Reading a nanobody's interface with ribosomal protein eL18

The starting design is a nanobody of 125 residues, modelled with its CDR3 loop lying along a strand of the target and its CDR2 loop alongside. The target is large ribosomal subunit protein eL18 from an unclassified Candidatus Micrarchaeota. All structures and binding outcomes here are computer predictions, not measurements.

Target sequence: MVKKGPENIQTRKLAANLEATGRKNKSGLWERVASILNKPSRSRCEVNLDRLDKITKEGDTAVVAGKILGNGALTHKLTIAYWKASASALEKIKASGSKAMTLAEMAEKNPKGSKTILVK

Starting nanobody: QVQLVESGGGSVQAGGSLRLSCAASGSTDIIGTMGWFRQAPGKEREGVAALYTFNSRTYYANSVKGRFTVSLDNAKNTVYLQMNSLKPEDTALYYCAAVRVYYDEPLEPEDYDYWGQGTQVTVSA

This is the structural model for those sequences.
């Protein structure tokens, strides 16, 4: 019986890539995100849009080391990276004029993790 | 790799003021967030104030809002805590702390990796 499904392998590969990015670029952000992804999934946050809106300000860049859920709305524009997001969350993020991308996409664009808030 | 040294503690009467300093040394370029924490005898360590180094955004515990101000002098790698209108309830050992990340709720002690030795603040009635 296979102990690890494709998702677990893909998550481990993502974590390894983010750890490498963090070490190469001296990024505490990507090293920490990689550490979270290497832990059991219960260690990853699930954050609704209303909480995300409350803890951020216009123009912030944020990484959610977990899943974004669709309850609430964003009242200001953000750039957000996530591990997973519900379809309703992604629709609302786009409707707010915010940008959403995956962790891998953001690590390519911002390998140092500069000026980025880690939501946990 | 980061060392933090607090100073400025002491004894004051209620209503008085103190200014704490925390000098950072070593690999200070990696520091994202700096914070002040306190622990009274028999109590858990709690967050007091914190600041992001990249934009100087500040965070305060509700119990100190309006009385305490955290600030950063990048040239000296020193964070300050100006404590005004001190109350006996503010009596505690105060710690400076630092971490390489900008957390959304930066007043959680478990999120910090580097700690100073602490400086005592005592406020008498």
């Amino acid at each position: 019986m296979v102990k690890k499904g494709p998702e677990n392998i893909q998550t481990r590969k993502l974590a390894a890539n983010l750890e490498a990015t963090g070490r190469k670029n001296k990024s505490g952000l990507w090293e920490r995100v990689a550490s979270i992804l290497n832990k059991p999934s219960r260690s990853r946050c699930e954050v609704n849009l209303d909480r995300l809106d409350k803890i951020t300000k216009e123009g912030d860049t944020a990484v959610v080391a977990g899943k974004i859920l669709g309850n609430g709305a964003l009242t200001h524009k953000l750039t957000i990276a996530y591990w997973k997001a519900s379809a309703s969350a992604l629709e609302k993020i786009k409707a707010s004029g915010s940008k959403a991308m995956t962790l891998a996409e953001m690590a390519e664009k911002n390998p140092k993790g500069s000026k980025t808030i880690l939501v946990k | 790799q980061v060392q933090l040294v607090e100073s400025g503690g002491g004894s004051v009467q209620a209503g008085g003021s103190l200014r704490l300093s925390c000098a950072a040394s070593g690999s200070t370029d990696i520091i994202g967030t700096m914070g002040w924490f306190r622990q009274a005898p028999g109590k858990e360590r709690e967050g007091v104030a914190a600041l992001y180094t990249f934009n100087s955004r500040t965070y305060y515990a509700n119990s100190v809002k309006g009385r305490f101000t955290v600030s950063l002098d990048n040239a000296k790698n020193t964070v300050y805590l100006q404590m005004n209108s001190l109350k006996p309830e503010d009596t505690a050992l105060y710690y400076c702390a630092a971490v390489r990340v900008y957390y959304d709720e930066p007043l959680e002690p478990e999120d910090y990796d580097y700690w100073g030795q602490g400086t005592q603040v005592t406020v008498s009635a």

Residues are numbered sequentially along each chain, not by an antibody scheme. The binder's Y102 and D104 form backbone hydrogen bonds with target L118, while its R100, D104, E105 and D111 make salt bridges around that strand. Each step is compared with the baseline, the best design so far.

1. Problem: Is it true that D104E, in CDR3, would leave binding unaffected? Solution: No, predicted binding drops. Like the aspartate, the glutamate forms a salt bridge with target R51, packs against I55 and V119, and keeps the backbone bond to L118. Binder D113 even gains a salt bridge with target R32. The contacts do not explain the loss, though the longer side chain may fit less comfortably.

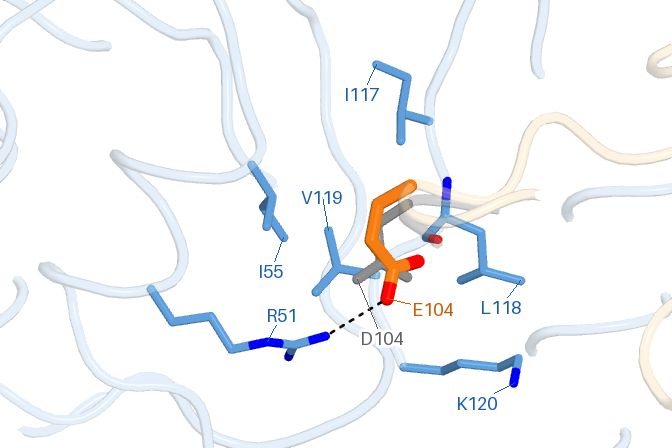
D104E near target R51, I55 and I117 to K120, with the old side chain gray, the new one orange and target residues blue. Each close-up shows one of several predicted models, with close polar atoms joined by dashes; the text goes by what most predictions agree on, which may be fewer bonds.

2. Problem: What binding outcome is expected for Y103H, in CDR3? Solution: Likely much impaired. The tyrosine hydrogen-bonds to target R32 and rests against L118 and K120. Histidine yields no reliable pose, so its contacts are unknown. Its smaller, more polar ring may cover this patch poorly.

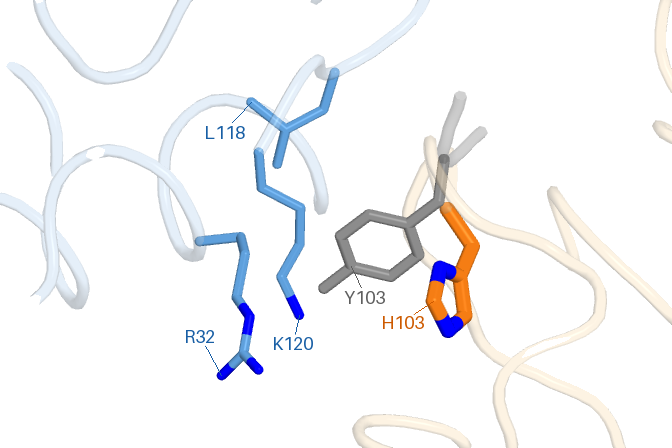
Y103H laid onto the baseline pose, near target R32, L118 and K120.

3. Problem: For binding, is Y103S an upgrade or a downgrade? Solution: A large predicted downgrade. Serine keeps a hydroxyl but gives up the ring that lies against target L118 and K120, and the variant cannot be placed with confidence. A hydroxyl on so short a side chain is apparently no substitute.

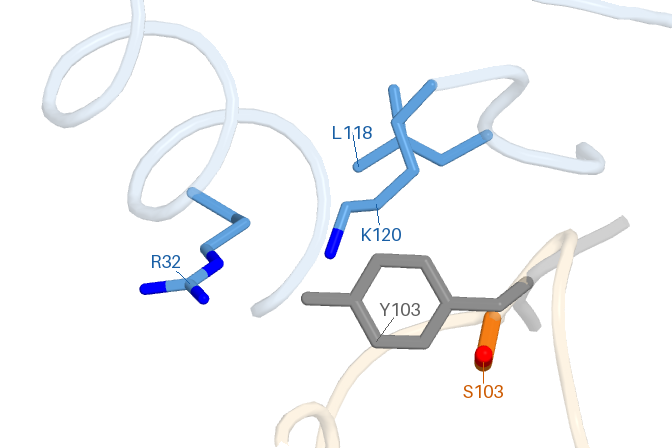
Y103S superposed on the baseline pose, beside target R32, L118 and K120.

4. Problem: Is Y103N a better, worse or equivalent binder? Solution: A far worse one in the model, again without a dependable pose. Asparagine can form hydrogen bonds, but offers little nonpolar surface to target L118 or the hydrocarbon stem of K120, which may be what this position needs.

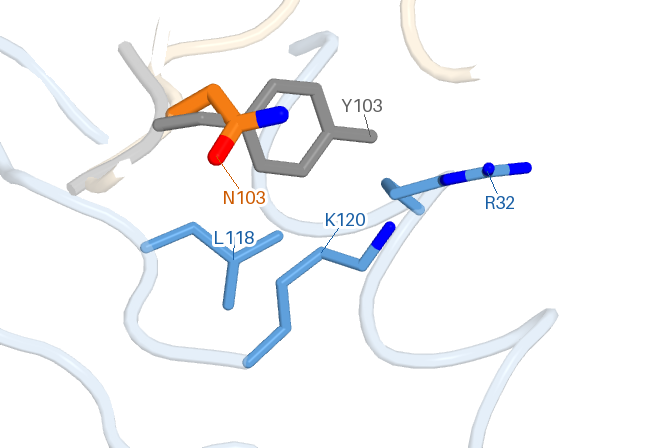
Y103N laid onto the baseline pose, with target R32, L118 and K120.

5. Problem: How would R57L, in CDR2, change engagement with the target? Solution: It is predicted to weaken engagement sharply. The binder's arginine forms a salt bridge with target D60 and lies against target K57, despite their like charges. Leucine removes both the repulsion and the salt bridge, and no trustworthy pose emerges. The bridge may be worth more than the repulsion costs.

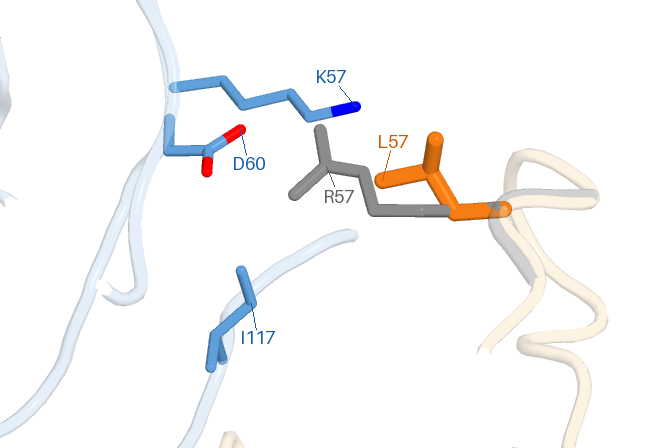
R57L superposed on the baseline pose, near target K57, D60 and I117.

6. Problem: The claim is that R57Q binds better than the baseline. Agree or disagree? Solution: Disagree; it is expected to bind far worse, and its placement is uncertain. Glutamine is polar, but is shorter than arginine and has no charge to pair with target D60. Polarity alone seems insufficient.

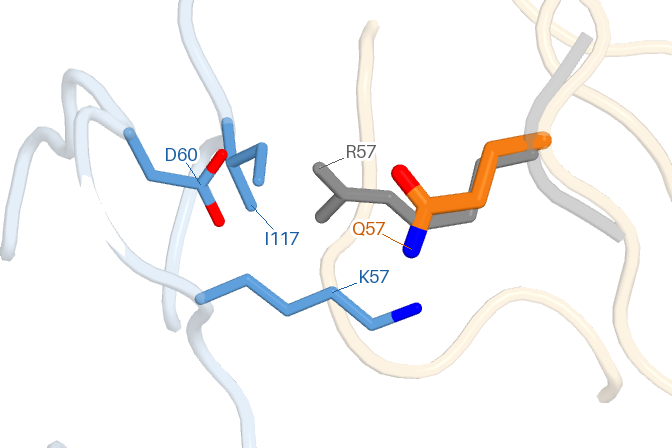
R57Q laid onto the baseline pose, beside target K57, D60 and I117.

7. Problem: Would D111E, in CDR3, leave binding unaffected? Solution: No, computed binding falls steeply. The aspartate forms a salt bridge with target K120. Glutamate keeps the charge and adds one carbon, yet the model finds no convincing pose, which suggests that the acid's position matters.

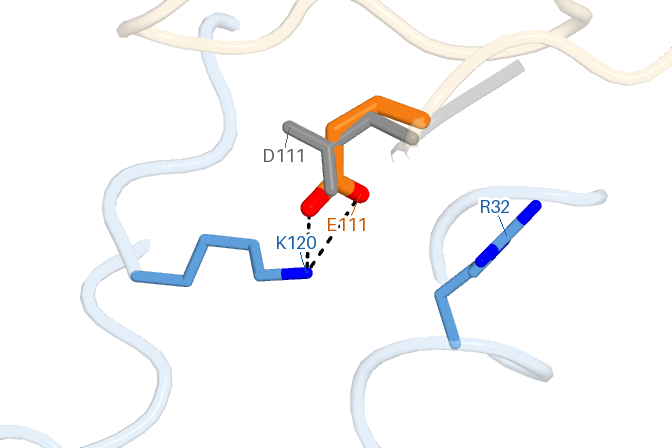
D111E with target R32 and K120.

8. Problem: What is the expected outcome of F54L, in CDR2? Solution: Binding is likely much impaired. The phenylalanine packs against target K115, whereas the leucine variant has no reliable pose. A flat ring may suit the lysine's long side chain better than a smaller, branched group does.

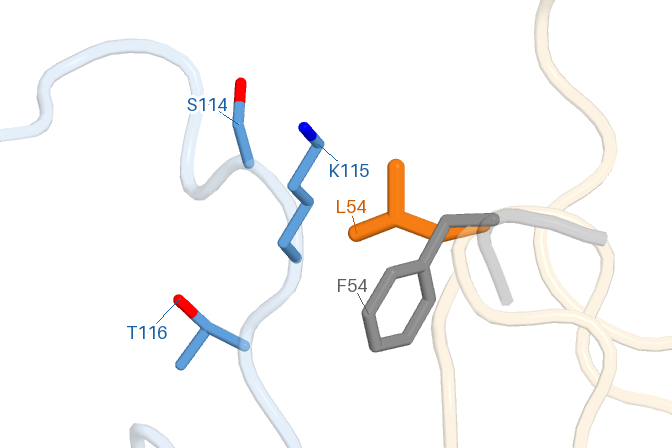
F54L superposed on the baseline pose, near target S114, K115 and T116.

9. Problem: Is Y52S, in CDR2, an upgrade or a downgrade? Solution: A major downgrade in predicted binding. The tyrosine rests on target I117, while serine makes no lasting contact. The pose shifts, and binder V101 loses its packing against target L118. The ring probably helps seat the whole nanobody.

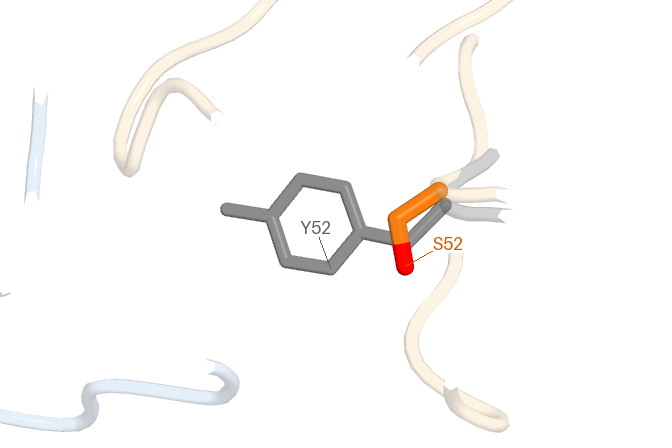
Y52S with the old binder laid onto the new pose, and no target residue close enough to draw.

10. Problem: Does Y103F make a better, worse or equivalent binder? Solution: A better one, by prediction. Phenylalanine gives up the hydrogen bond to target R32 but packs against that residue, as well as L118 and K120. Binder D113 also gains a salt bridge with target R32. The ring, rather than the hydroxyl, appears to be the useful part of tyrosine. Y103F is carried forward as the new baseline.

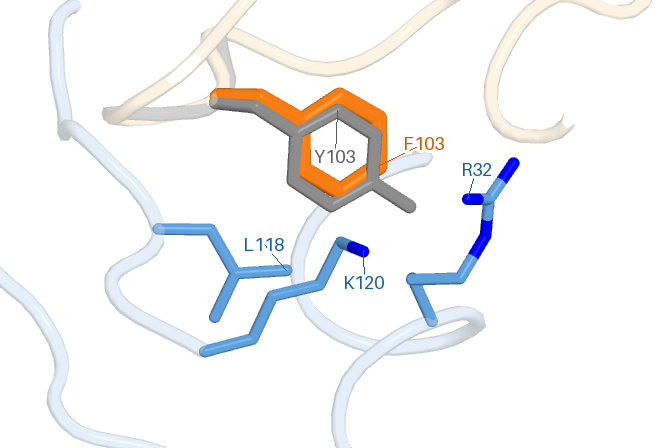
Y103F among target R32, L118 and K120.

11. Problem: How would D111E change engagement now that the binder carries F103? Solution: Modelled engagement weakens greatly. The glutamate keeps the salt bridge to target K120, packs against it and adds a bridge to R32. However, binder F103 loses its packing with target R32 and L118, and binder V101 comes away from L118. The longer acid seems to gain its contacts at the expense of the nonpolar center.

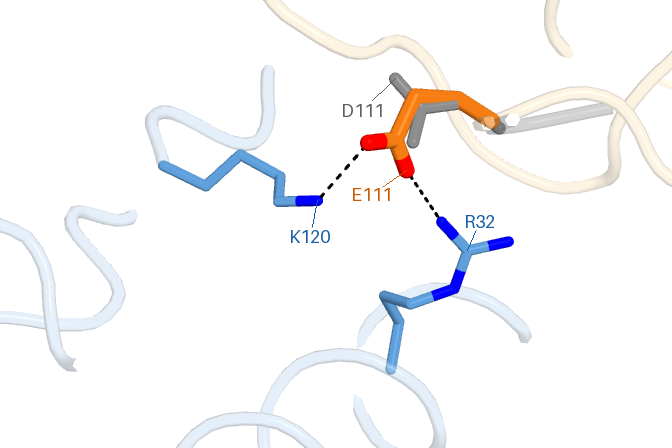
D111E in the F103 design, beside target R32 and K120.

12. Problem: The claim is that F103I binds better than the baseline. Agree or disagree? Solution: Disagree; it is predicted to bind worse. Isoleucine only grazes target R32, L118 and K120, which the ring covers. Binder V101, Y102 and D104 pick up packing with target L29, K115 and L118 respectively, but this does not compensate. Being hydrophobic is apparently not enough without the ring's breadth.

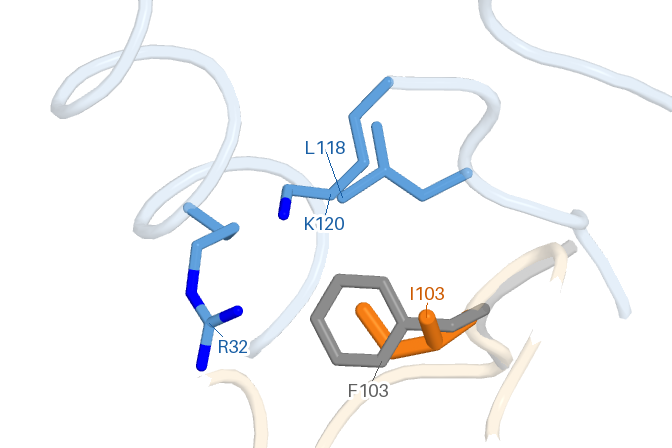
F103I with target R32, L118 and K120.

13. Problem: Is it true that D104N would leave binding unaffected? Solution: No, the model shows a large drop. Asparagine is similar in size but neutral, and retains only the packing against target I55. The R51 salt bridge, the V119 contact and the backbone bond to L118 all go, and binder V101 also loses target L118. A well-placed charge may hold this stretch of CDR3 against the strand.

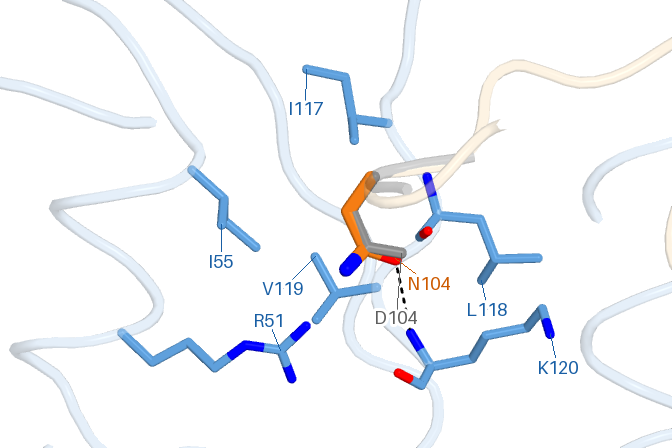
D104N near target R51, I55 and I117 to K120.

14. Problem: What outcome is expected for F54D? Solution: Binding is likely far poorer. An acid might seem a natural partner for target K115, but aspartate makes no stable contact where the ring packed, and binder Y52 loses target I117. Elsewhere, binder V101 and Y102 gain packing with target L29 and K115, and binder D111 gains a backbone hydrogen bond with target R32. As with leucine, losing the aromatic surface is the probable cost.

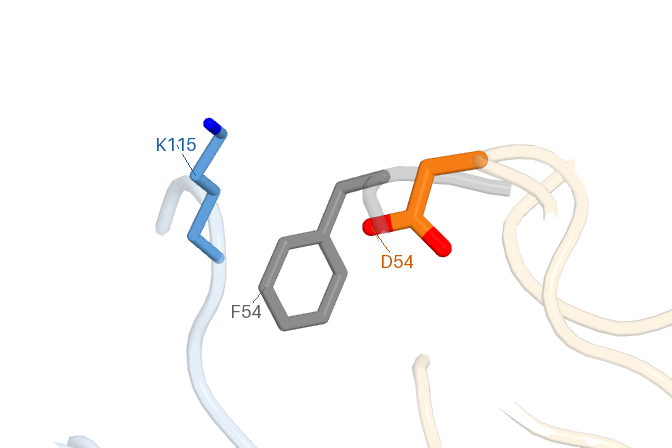
F54D beside target K115.

15. Problem: Is D111Q an upgrade or a downgrade? Solution: A steep predicted downgrade. Glutamine loses the salt bridge to target K120 and merely brushes R32. Taken with the glutamate results, this suggests that the position needs aspartate's short reach, and probably its charge too.

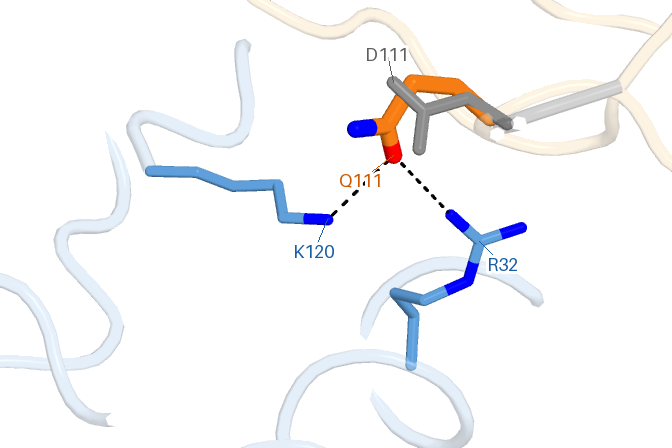
D111Q near target R32 and K120.

16. Problem: Is F103W a better, worse or equivalent binder? Solution: About equivalent in the model. Tryptophan packs against target R32, L118 and K120 just as phenylalanine does, and binder D104 gains a hydrogen bond to the backbone of target K120. The patch seems to accept a larger ring without rewarding it. The baseline keeps F103.

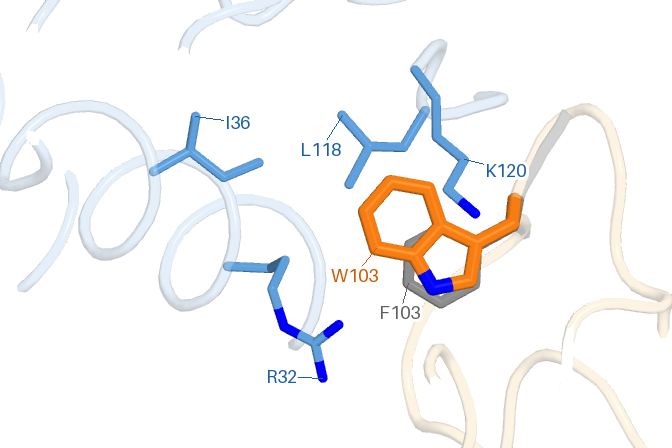
F103W among target R32, I36, L118 and K120.

17. Problem: How would G32K, in the binder's CDR1, change engagement? Solution: It strengthens predicted engagement. Neither the glycine nor the lysine makes a persistent contact with the target. Binder Y102 gains packing against target K115, but that also happens with F103I and F54D, so the contacts leave the gain unexplained. Replacing a flexible glycine might steady the neighboring loops. G32K joins the baseline.

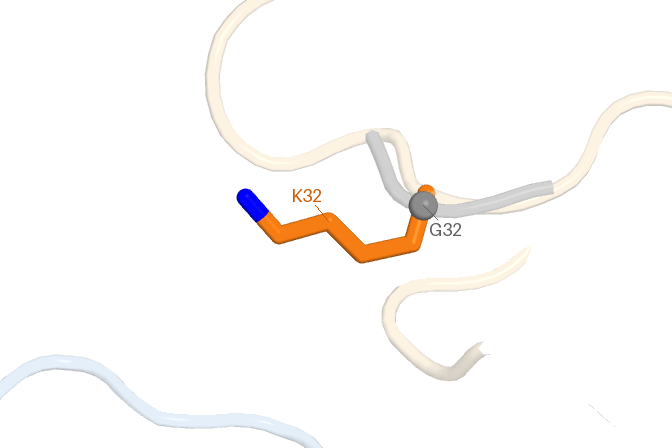
G32K, with no target residue near enough to draw.

The best design overall carries Y103F and G32K. It is predicted to bind far better than the starting nanobody, with a confidently modelled interface.

Final nanobody: QVQLVESGGGSVQAGGSLRLSCAASGSTDIIKTMGWFRQAPGKEREGVAALYTFNSRTYYANSVKGRFTVSLDNAKNTVYLQMNSLKPEDTALYYCAAVRVYFDEPLEPEDYDYWGQGTQVTVSA

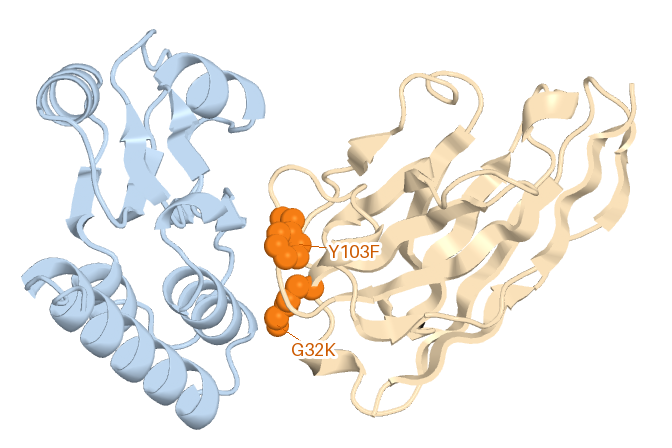
The final complex, with the target pale blue, the binder pale orange and the side chains that differ from the start as orange spheres.

For this target, the predictions favor a CDR3 whose backbone pairs with L118 through binder positions 102 and 104. Binder position 103 needs a broad aromatic ring across target R32, L118 and K120: phenylalanine or tryptophan does best, ahead of tyrosine. Short acids are favored on either side, with binder D104 facing target R51 and binder D111 facing target K120. Binder R100, E105 and D113 add salt bridges to target E31, R51 and R32, although no step varies them.

In CDR2, the predictions favor aromatic rings at binder positions 52 and 54, against target I117 and K115, and arginine at binder position 57 to reach target D60. Lysine is preferred to glycine at binder position 32, probably for an indirect reason. The changes to avoid are replacing the interface rings with smaller side chains, lengthening or neutralizing either aspartate at 104 and 111, and removing the charge of binder R57.